Target, RecQ-mediated genome instability protein 1 (Rmi1) of Schizosaccharomyces pombe: MNQTTTLSTELTELGVRVQNRWLQSLLDYLAKKHSTGANTTPQLVMQYLVASDIRESTTSEGAAPYIVSEQHNVRIENTMLLQIVRVREIGISIVNQLEYLNDLEELKKLKGQKVIRLVHDESGDEEQNDDDGLTEAQDAVQKGSELKKMCRLILEDSNGQRFWGLERKPIKGIQLSTKLGTKLLVKNVLVRRGVLMLDPNNTTILGGSIEEWDKDYFPKRLIEELKGELSKTKA

Starting antibody Fv, with heavy (HC) and light (LC) chains each numbered sequentially: VH: QITLKESGPTLVKPTQTLTLTCTFSGFSLSTYGVGVSWIRQPPGKALEWLALIYWDDDKYNNPSLKSRLTVTKDTSKNQVVLTMTNMDPVDTATYYCAREYYGSKGWYAFDIWGQGTLVTVSS VL: DIQMTQSPSSLSTSVGDRVTITCRASQDIRNYLAWYQQKPGKAPKLLIYAASSLQSGVASRFSGSGSGTDFTFTISSLQPEDVATYFCQQYDSYPYTFGQGTKLEIK

Backbone model:
């Protein structure tokens, strides 16, 4: 009871308003699991919270309301706790994105297989050529593994309300491979035409995911979704 | 989708050691809040909880069977293994593995169960 | 160990009837009680957790209530597919313990 109030206060100071029943059940679970009765910290609570669906674990009660829809050049000074529903790269064509994602899939297959050299100027004992091939493949993946120019996000709050977010400047940790359900704190954000204008100064990545959303998503289901979006835009 | 499946011998002689493997898919034991339990059910009787292993390798055995039970995991193979020593005909039961989960709506009990495997102990 | 006592041990009633099953714990288990449905030859299926919370994908005719030591499971309108044995389980303390079960049949 007192521990719950203290933790809830500390988390609220960080911009995270937990549901009291969710927090109490977490404390009961941890007390049972850890027979020593070790003190629970806000950091430990965050480990469980970032893996949750914030519609179930958090609340907007006691927070100042915010309005995003149809707003233009309005700044939301409040902290918003949001979870990522979808990530889309909008500065690179869907065709190029699909090529990149398919190359990642092929590279994973090569890492699982030993490449045998077949080129004549590379004899059967061409370890440096095999290493050079793997190194070149690794360099290509490394250079293209974070294909990124400008992401648009679908974001969701504790109430299940969804918002468009546009990445104005690159935010480290936001890319096609970002896990679905990743938690963000967004502070002092500019809204333009109903869109949250995100940048590294107003966005903090807390991490996490939602298991049900993210399972087998990147890259396989993302490829399927992008193919569907491409077919809708063709003439 | 999340699945668990029990495997191992279906017939064991008294005094032998039983080894059962739970193989699961659709979740990982590296996830905070995940545990896997072994539960058994003698024919026509109530369920009895045997052992539990958590993602961080914390382990708990039913005290009535503690010296007979060992539970281990292999996170990379998505497997949990139960070893039960000195089997007796009274240990004849269907053995289940089940997931315990702390998640979005709080503390679930056993939200997903395997199909179970009948282990008969007789001479 | 915490003993879980279910009542009744068996119940026979008609489709459309309200079904009530009770479970009593030998000591306070707060609200950490689950209800399971088990059909012959099948694994248990979680219906209710935390005494009153409905598991995802479970029909809304199932409900639970109670806290402390006395708990109630209800089927608001019995359907033919609800023929099964129902168990309560406490998960407040190790070892986890189960009720003896209630066999539900249709007249």
């Amino acid at each position: 009871m007192n521990q719950t109030t203290t933790l809830s206060t500390e988390l609220t100071e960080l911009g995270v308003r937990v549901q009291n029943r969710w927090l109490q059940s977490l404390l009961d679970y941890l007390a049972k699991k850890h027979s020593t009765g070790a003190n629970t910290t806000p950091q430990l609570v965050m480990q469980y919270l970032v893996a949750s669906d914030i519609r179930e674990s958090t609340t907007s009660e006691g927070a100042a309301p915010y309005i995003v829809s149809e707003q233009h050049n309005v700044r939301i000074e409040n902290t918003m706790l949001l979870q990522i529903v979808r990530v889309r790269e909008i500065g690179i064509s869907i065709v190029n994105q699909l090529e990149y994602l398919n190359d990642l899939e092929e590279l994973k297959k090569l890492k699982g297989q030993k490449v045998i050299r077949l080129v004549h100027d590379e004899s059967g004992d061409e370890e440096q050529n095999d290493d050079d091939g793997l190194t070149e493949a690794q360099d290509a993946v490394q250079k293209g593994s974070e294909l990124k120019k400008m992401c648009r996000l679908i974001l969701e709050d504790s109430n299940g309300q969804r918002f468009w977010g546009l990445e104005r400047k690159p935010i480290k940790g936001i890319q096609l491979s970002t896990k679905l359900g990743t938690k963000l704190l967004v502070k002092n954000v500019l809204v333009r035409r109903g869109v949250l204008m995100l940048d590294p100064n107003n966005t903090t990545i807390l991490g996490g995911s939602i298991e049900e959303w993210d399972k087998d998503y990147f890259p396989k289901r993302l490829i399927e979704e992008l193919k569907g979006e491409l077919s809708k835009t063709k003439a | 989708q999340i699945t668990l499946k029990e495997s191992g011998p279906t017939l064991v002689k008294p005094t032998q050691t039983l080894t059962l493997t739970c193989t699961f898919s659709g979740f990982s034991l590296s996830t905070y809040g995940v545990g896997v339990s072994w539960i058994r059910q003698p024919p026509g009787k109530a369920l009895e909880w045997l052992a539990l292993i958590y993602w961080d390798d914390d382990k708990y055995n039913n005290p009535s069977l503690k010296s007979r039970l060992t539970v281990t995991k292999d996170t990379s193979k998505n497997q949990v293994v139960l070893t039960m020593t000195n089997m007796d005909p009274v240990d004849t039961a269907t053995y289940y593995c089940a997931r315990e989960y702390y998640g979005s709506k709080g503390w679930y009990a056993f939200d997903i169960w395997g199909q179970g495997t009948l282990v008969t102990v007789s001479s | 160990d915490i003993q879980m006592t279910q009542s009744p041990s068996s119940l026979s009633t008609s489709v459309g009837d309200r079904v009530t099953i009770t479970c009593r714990a030998s000591q306070d288990i707060r609200n950490y009680l689950a209800w399971y449905q088990q059909k012959p030859g099948k694994a248990p299926k979680l219906l209710i957790y935390a005494a009153s919370s409905l598991q995802s994908g479970v029909a809304s005719r199932f409900s639970g209530s109670g806290s402390g030591t006395d708990f109630t499971f209800t089927i608001s309108s019995l359907q033919p597919e609800d023929v099964a044995t129902y168990f309560c389980q406490q998960y407040d303390s190790y070892p986890y313990t189960f009720g003896q079960g209630t066999k539900l049949e249709i007249k």

All structures and effects on binding were computed rather than measured.

## Variant 1

HC Trp107Arg replaced a CDR-H3 indole that lay against target Asp28, Tyr29 and Lys32. Predicted binding was improved, and this became the parent sequence. Arginine kept only the Tyr29 contact, but HC Ser104 gained hydrogen bonds to target Asp53 and Glu212, and HC Lys105 paired with Asp53. The benefit may therefore have come from adjustment of the surrounding loop.

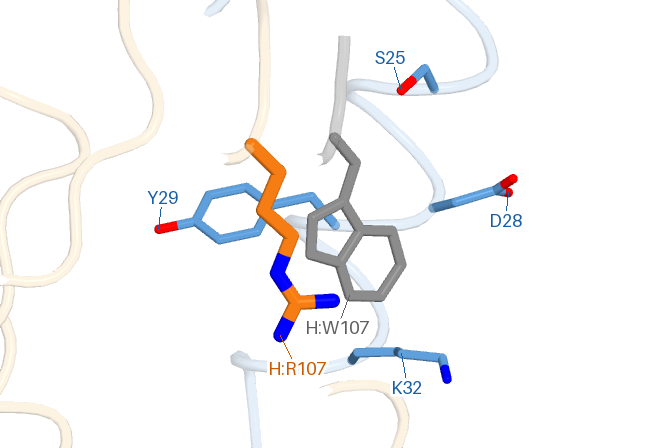
HC Trp107Arg, with the old side chain in gray, the new in orange and target Ser25, Asp28, Tyr29 and Lys32 in blue. Throughout, dashed lines are the polar contacts of just the one model drawn; the text goes by what most predictions agree on, which may be fewer bonds.

## Variant 2

HC Lys105His altered a residue that formed salt bridges with target Asp53 and Glu56, close to Arg55. Predicted binding was unchanged, and the parent sequence was kept. Histidine touched both acids and hydrogen-bonded to Glu56. Less repulsion from Arg55 perhaps offset the lost ion pairs.

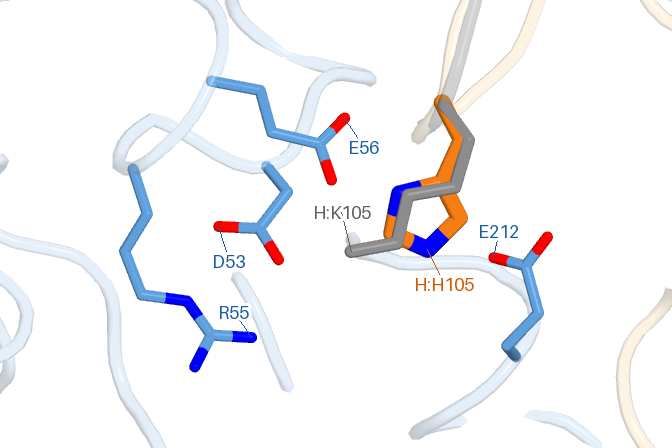
HC Lys105His beside target Asp53, Arg55, Glu56 and Glu212.

## Variant 3

HC Gly33Arg, HC Asp56Ser and LC Asp92Glu were combined. The CDR-H1 glycine had grazed target Tyr29 and Tyr48, while the aspartates paired with target Lys33 and Lys32, respectively. The variant scored far below the parent sequence and was discarded. Arginine reached target Gln47, Tyr48 and Ala51, both salt bridges disappeared, and HC Tyr32 lost its packing with target Leu44 and Tyr48. Crowding and lost charge pairing could both have contributed.

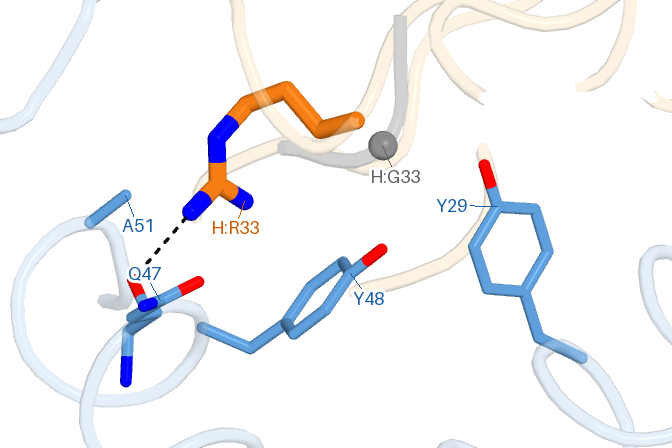
HC Gly33Arg with target Tyr29, Gln47, Tyr48 and Ala51.

## Variant 4

HC Leu52Ser and LC Ala50Tyr changed residues without stable target contacts, while HC Arg107Trp reverted the arginine resting on target Tyr29. The set was computed to be slightly favorable and became the parent sequence. Tryptophan again spanned target Asp28, Tyr29 and Lys32, LC Tyr50 met target Arg21, and HC Ser52 stayed out of contact. Added aromatic packing may have narrowly outweighed the loss of the HC Lys105 salt bridges.

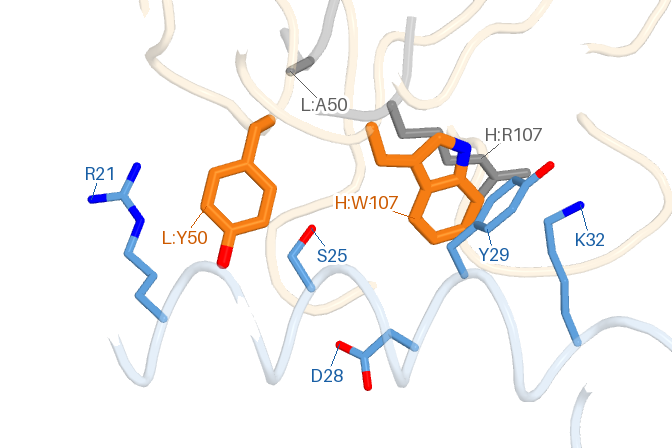
HC Arg107Trp and LC Ala50Tyr with target Arg21, Ser25, Asp28, Tyr29 and Lys32.

## Variant 5

HC Tyr32Phe, Tyr60Leu and Trp107Phe changed three aromatics. The first had contacted target Leu44, Gln47 and Tyr48, the second His34, and the third Asp28, Tyr29 and Lys32. Predicted binding was weaker, so none was retained. HC Phe32 preserved its packing, but HC Leu60 lost the hydrogen bond and packing with His34, and HC Phe107 held only Tyr29. These two smaller side chains seemed the likelier causes.

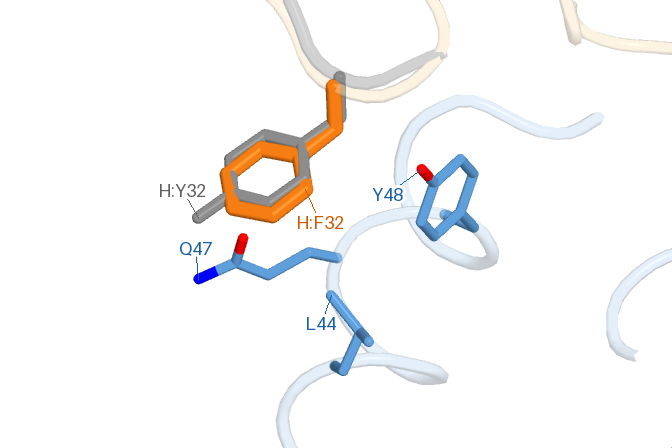
HC Tyr32Phe with target Leu44, Gln47 and Tyr48.

## Variant 6

HC Asp56Glu, HC Tyr60Trp and LC Tyr50Asp replaced partners of target Lys33, His34 and Arg21, respectively. This variant was predicted to bind slightly more weakly and was set aside. LC Asp50 formed a salt bridge with Arg21, but HC Glu56 traded Lys33 for His34, and HC Trp60 merely brushed target Lys32. The larger CDR-H2 residues possibly fitted this target loop less well.

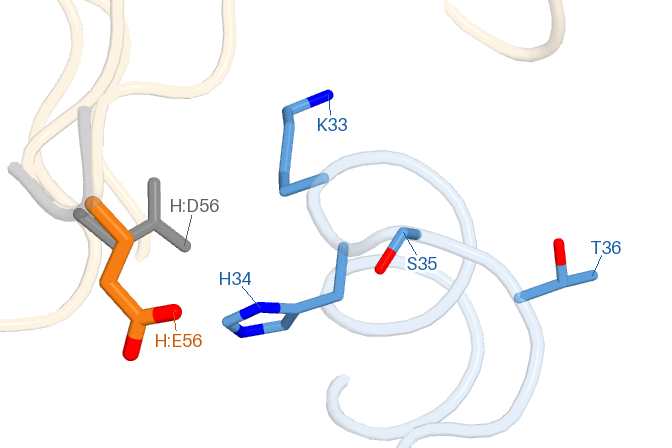
HC Asp56Glu near target Lys33, His34, Ser35 and Thr36.

## Variant 7

LC Tyr50Ala, Ser53Arg and Asp92Tyr were introduced together. The original tyrosine had rested on target Arg21, the serine had skimmed it, and the aspartate had no persistent partner. The variant scored about level with the parent sequence, which was retained. LC Arg53 paired with target Glu56, perhaps compensating for the lost Arg21 packing, while LC Tyr92 scarcely reached target Lys32.

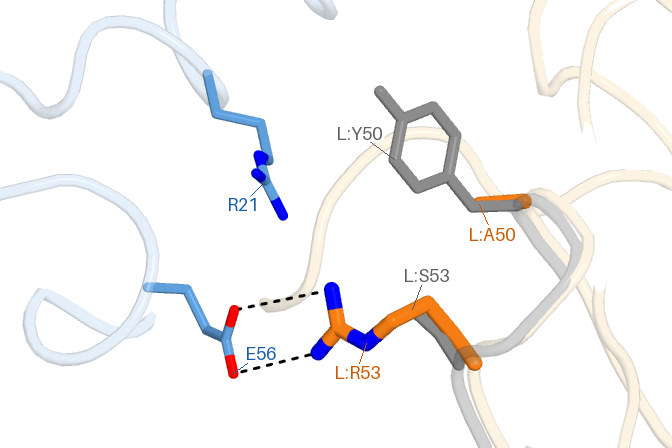
LC Ser53Arg and Tyr50Ala with target Arg21 and Glu56.

## Variant 8

LC Tyr50Ala and Ser53Arg, both near target Arg21, were joined by HC Asp56Asn, which neutralized a salt-bridge partner of target Lys33. Predicted binding was essentially unchanged, and the mutations were not adopted. LC Arg53 again paired with target Glu56, although near the like-charged Arg21. Asparagine hydrogen-bonded to the Lys33 backbone, and a new salt bridge from HC Glu100 to Lys33 may have replaced those lost from CDR-H2.

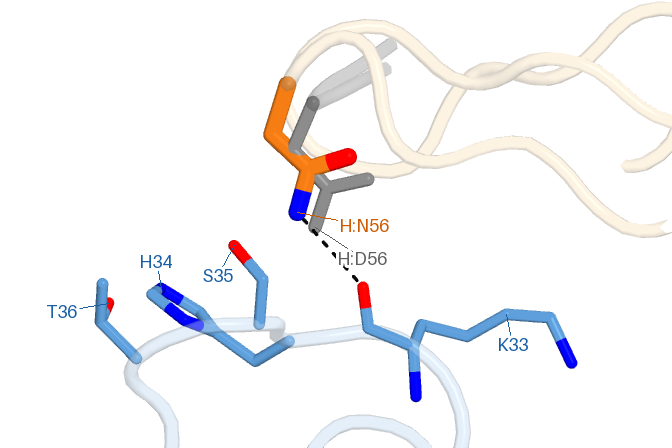
HC Asp56Asn near target Lys33, His34, Ser35 and Thr36.

## Variant 9

The same LC Tyr50Ala and Ser53Arg pair beside target Arg21 was combined with LC Ser56Lys, at a serine in marginal contact with target Glu212. Predicted binding was stronger, making this the parent sequence. LC Lys56 lay against Glu212, LC Arg53 paired with target Glu56, and HC Lys105 regained its salt bridge to target Asp53. A more positive CDR-L2 plausibly suited this acidic surface, although no single mutation was isolated.

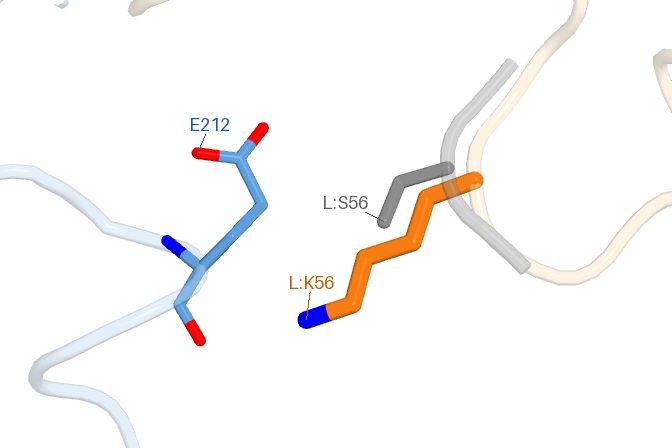
LC Ser56Lys beside target Glu212.

## Variant 10

LC Ala50Lys changed a residue with no lasting contact, and LC Lys56Ser removed the lysine touching target Glu212. The pair was computed to be slightly unfavorable and was dropped. LC Lys50 hydrogen-bonded to target Ser25, while HC Tyr102 lost its own bond to Ser25 and its packing against target Trp22. Competition for Ser25 may have mattered, alongside the lost Glu212 contact.

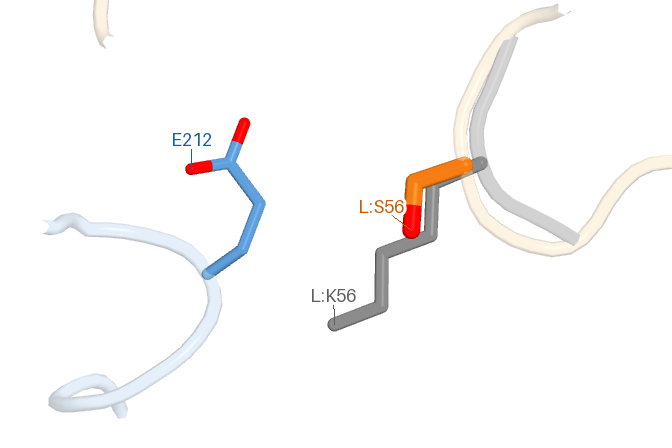
LC Lys56Ser beside target Glu212.

## Variant 11

HC Val34Met, LC Arg30Ser and LC Lys56Ser replaced residues that respectively grazed target Tyr29, paired with Asp28 and touched Glu212. Predicted binding stayed much the same, as the variant neither gained nor lost appreciably, and the parent sequence stood. None of the new residues made substantial contact, suggesting that the Asp28 salt bridge and the lysine were dispensable in this combination.

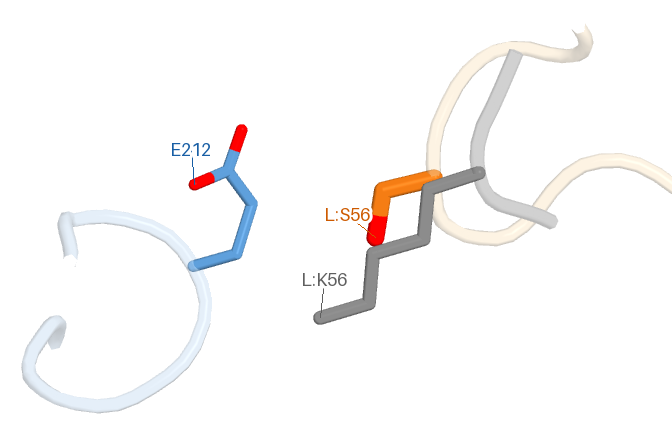
LC Lys56Ser with target Glu212.

## Variant 12

HC Gly33Phe alone replaced the glycine whose backbone hydrogen-bonded to target Tyr29. Predicted binding was greatly reduced, and the mutation was rejected. The ring contacted target Ser25, Leu26 and Tyr29, but the antibody shifted on the target, losing that hydrogen bond and contacts at the HC N terminus. The original arrangement apparently had no room for a bulky side chain here.

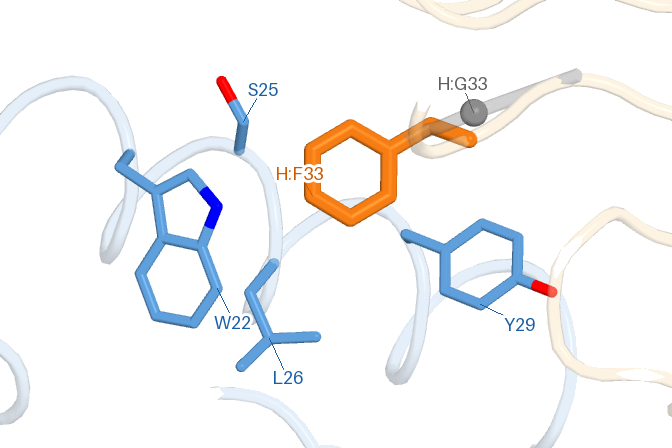
HC Gly33Phe with target Trp22, Ser25, Leu26 and Tyr29, with the previous binder superimposed on the new pose.

## Variant 13

HC Asn61Tyr and Asn62Ser, at positions without stable contacts, accompanied LC Lys56Ser at the contact with target Glu212. The variant scored on a par with the parent sequence and was not carried forward. Neither HC residue engaged the target, and LC Ser56 only skimmed Glu212. This again argued against crediting the lysine alone for variant 9.

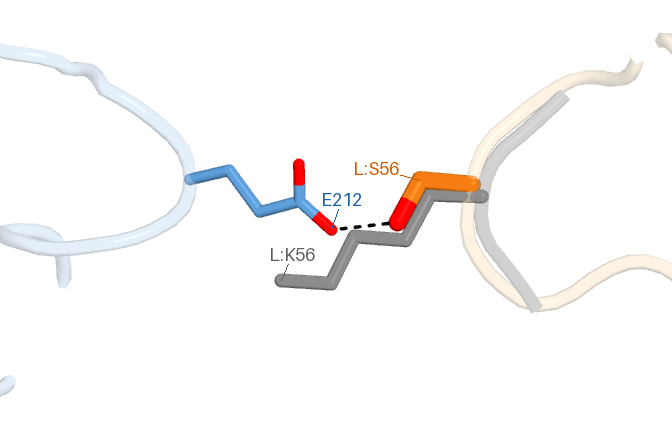
LC Lys56Ser and target Glu212.

## Variant 14

HC Asp58His and LC Tyr96Gln were paired. The aspartate had formed a salt bridge with target Lys33 and hydrogen bonds to the His34 and Ser35 backbone, while the tyrosine had packed against and hydrogen-bonded to target Lys32. The variant was predicted to bind more weakly and was not kept. Histidine engaged only His34, glutamine hardly touched the target, and HC Asp56 also lost Lys33. Poorer engagement of both target lysines was the likely cause.

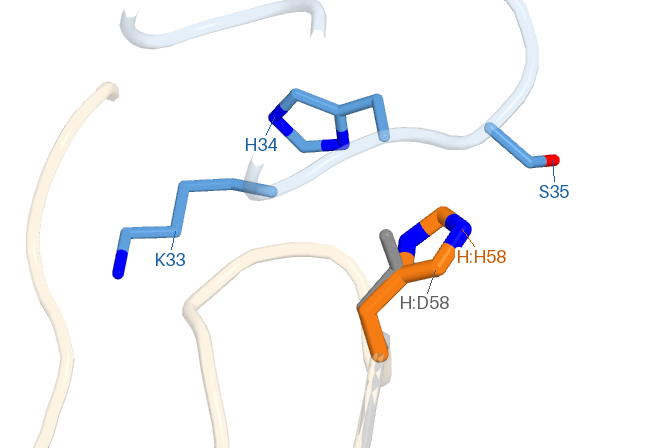
HC Asp58His with target Lys33, His34 and Ser35.

## Final design and interface preferences

Variant 9 was the best overall and was predicted to bind far more tightly than the starting design, with a confidently modelled interface. Its net mutations were HC Leu52Ser, LC Ser53Arg and LC Ser56Lys.

Final sequence: VH: QITLKESGPTLVKPTQTLTLTCTFSGFSLSTYGVGVSWIRQPPGKALEWLASIYWDDDKYNNPSLKSRLTVTKDTSKNQVVLTMTNMDPVDTATYYCAREYYGSKGWYAFDIWGQGTLVTVSS VL: DIQMTQSPSSLSTSVGDRVTITCRASQDIRNYLAWYQQKPGKAPKLLIYAASRLQKGVASRFSGSGSGTDFTFTISSLQPEDVATYFCQQYDSYPYTFGQGTKLEIK

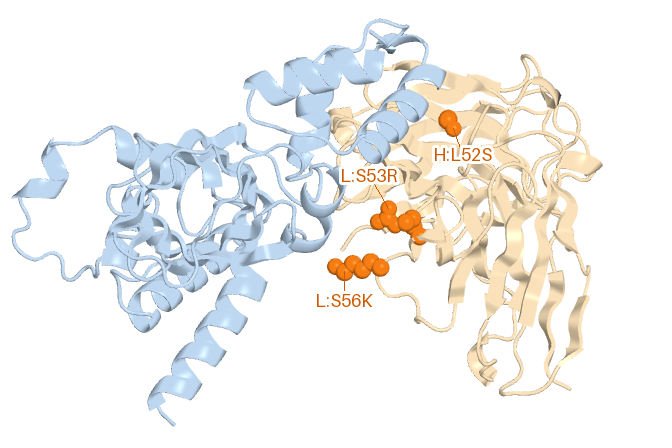
The final complex, with the target in pale blue, the binder in pale orange and side chains differing from the start as orange spheres.

The predictions favored aromatic packing on the target helices. HC Tyr102 lay among target Trp22, Ser25, Leu26, Tyr29 and Tyr48, and HC Tyr32 covered target Leu44, Gln47 and Tyr48. HC position 107 accommodated either arginine or tryptophan against Tyr29.

Acids and tyrosines suited the target stretch from Lys32 to Ser35. HC Glu100, LC Tyr94 and LC Tyr96 held Lys32, while HC Asp56, Asp58 and Tyr60 engaged the following residues. Basic side chains at HC 105, LC 53 and LC 56 complemented target Asp53, Glu56 and Glu212, respectively, although none was shown to be individually essential.

The predictions most strongly disfavored bulk at HC Gly33. With less certainty, because the mutations came in groups, they also argued against replacing HC Asp58, HC Tyr60 or LC Tyr96.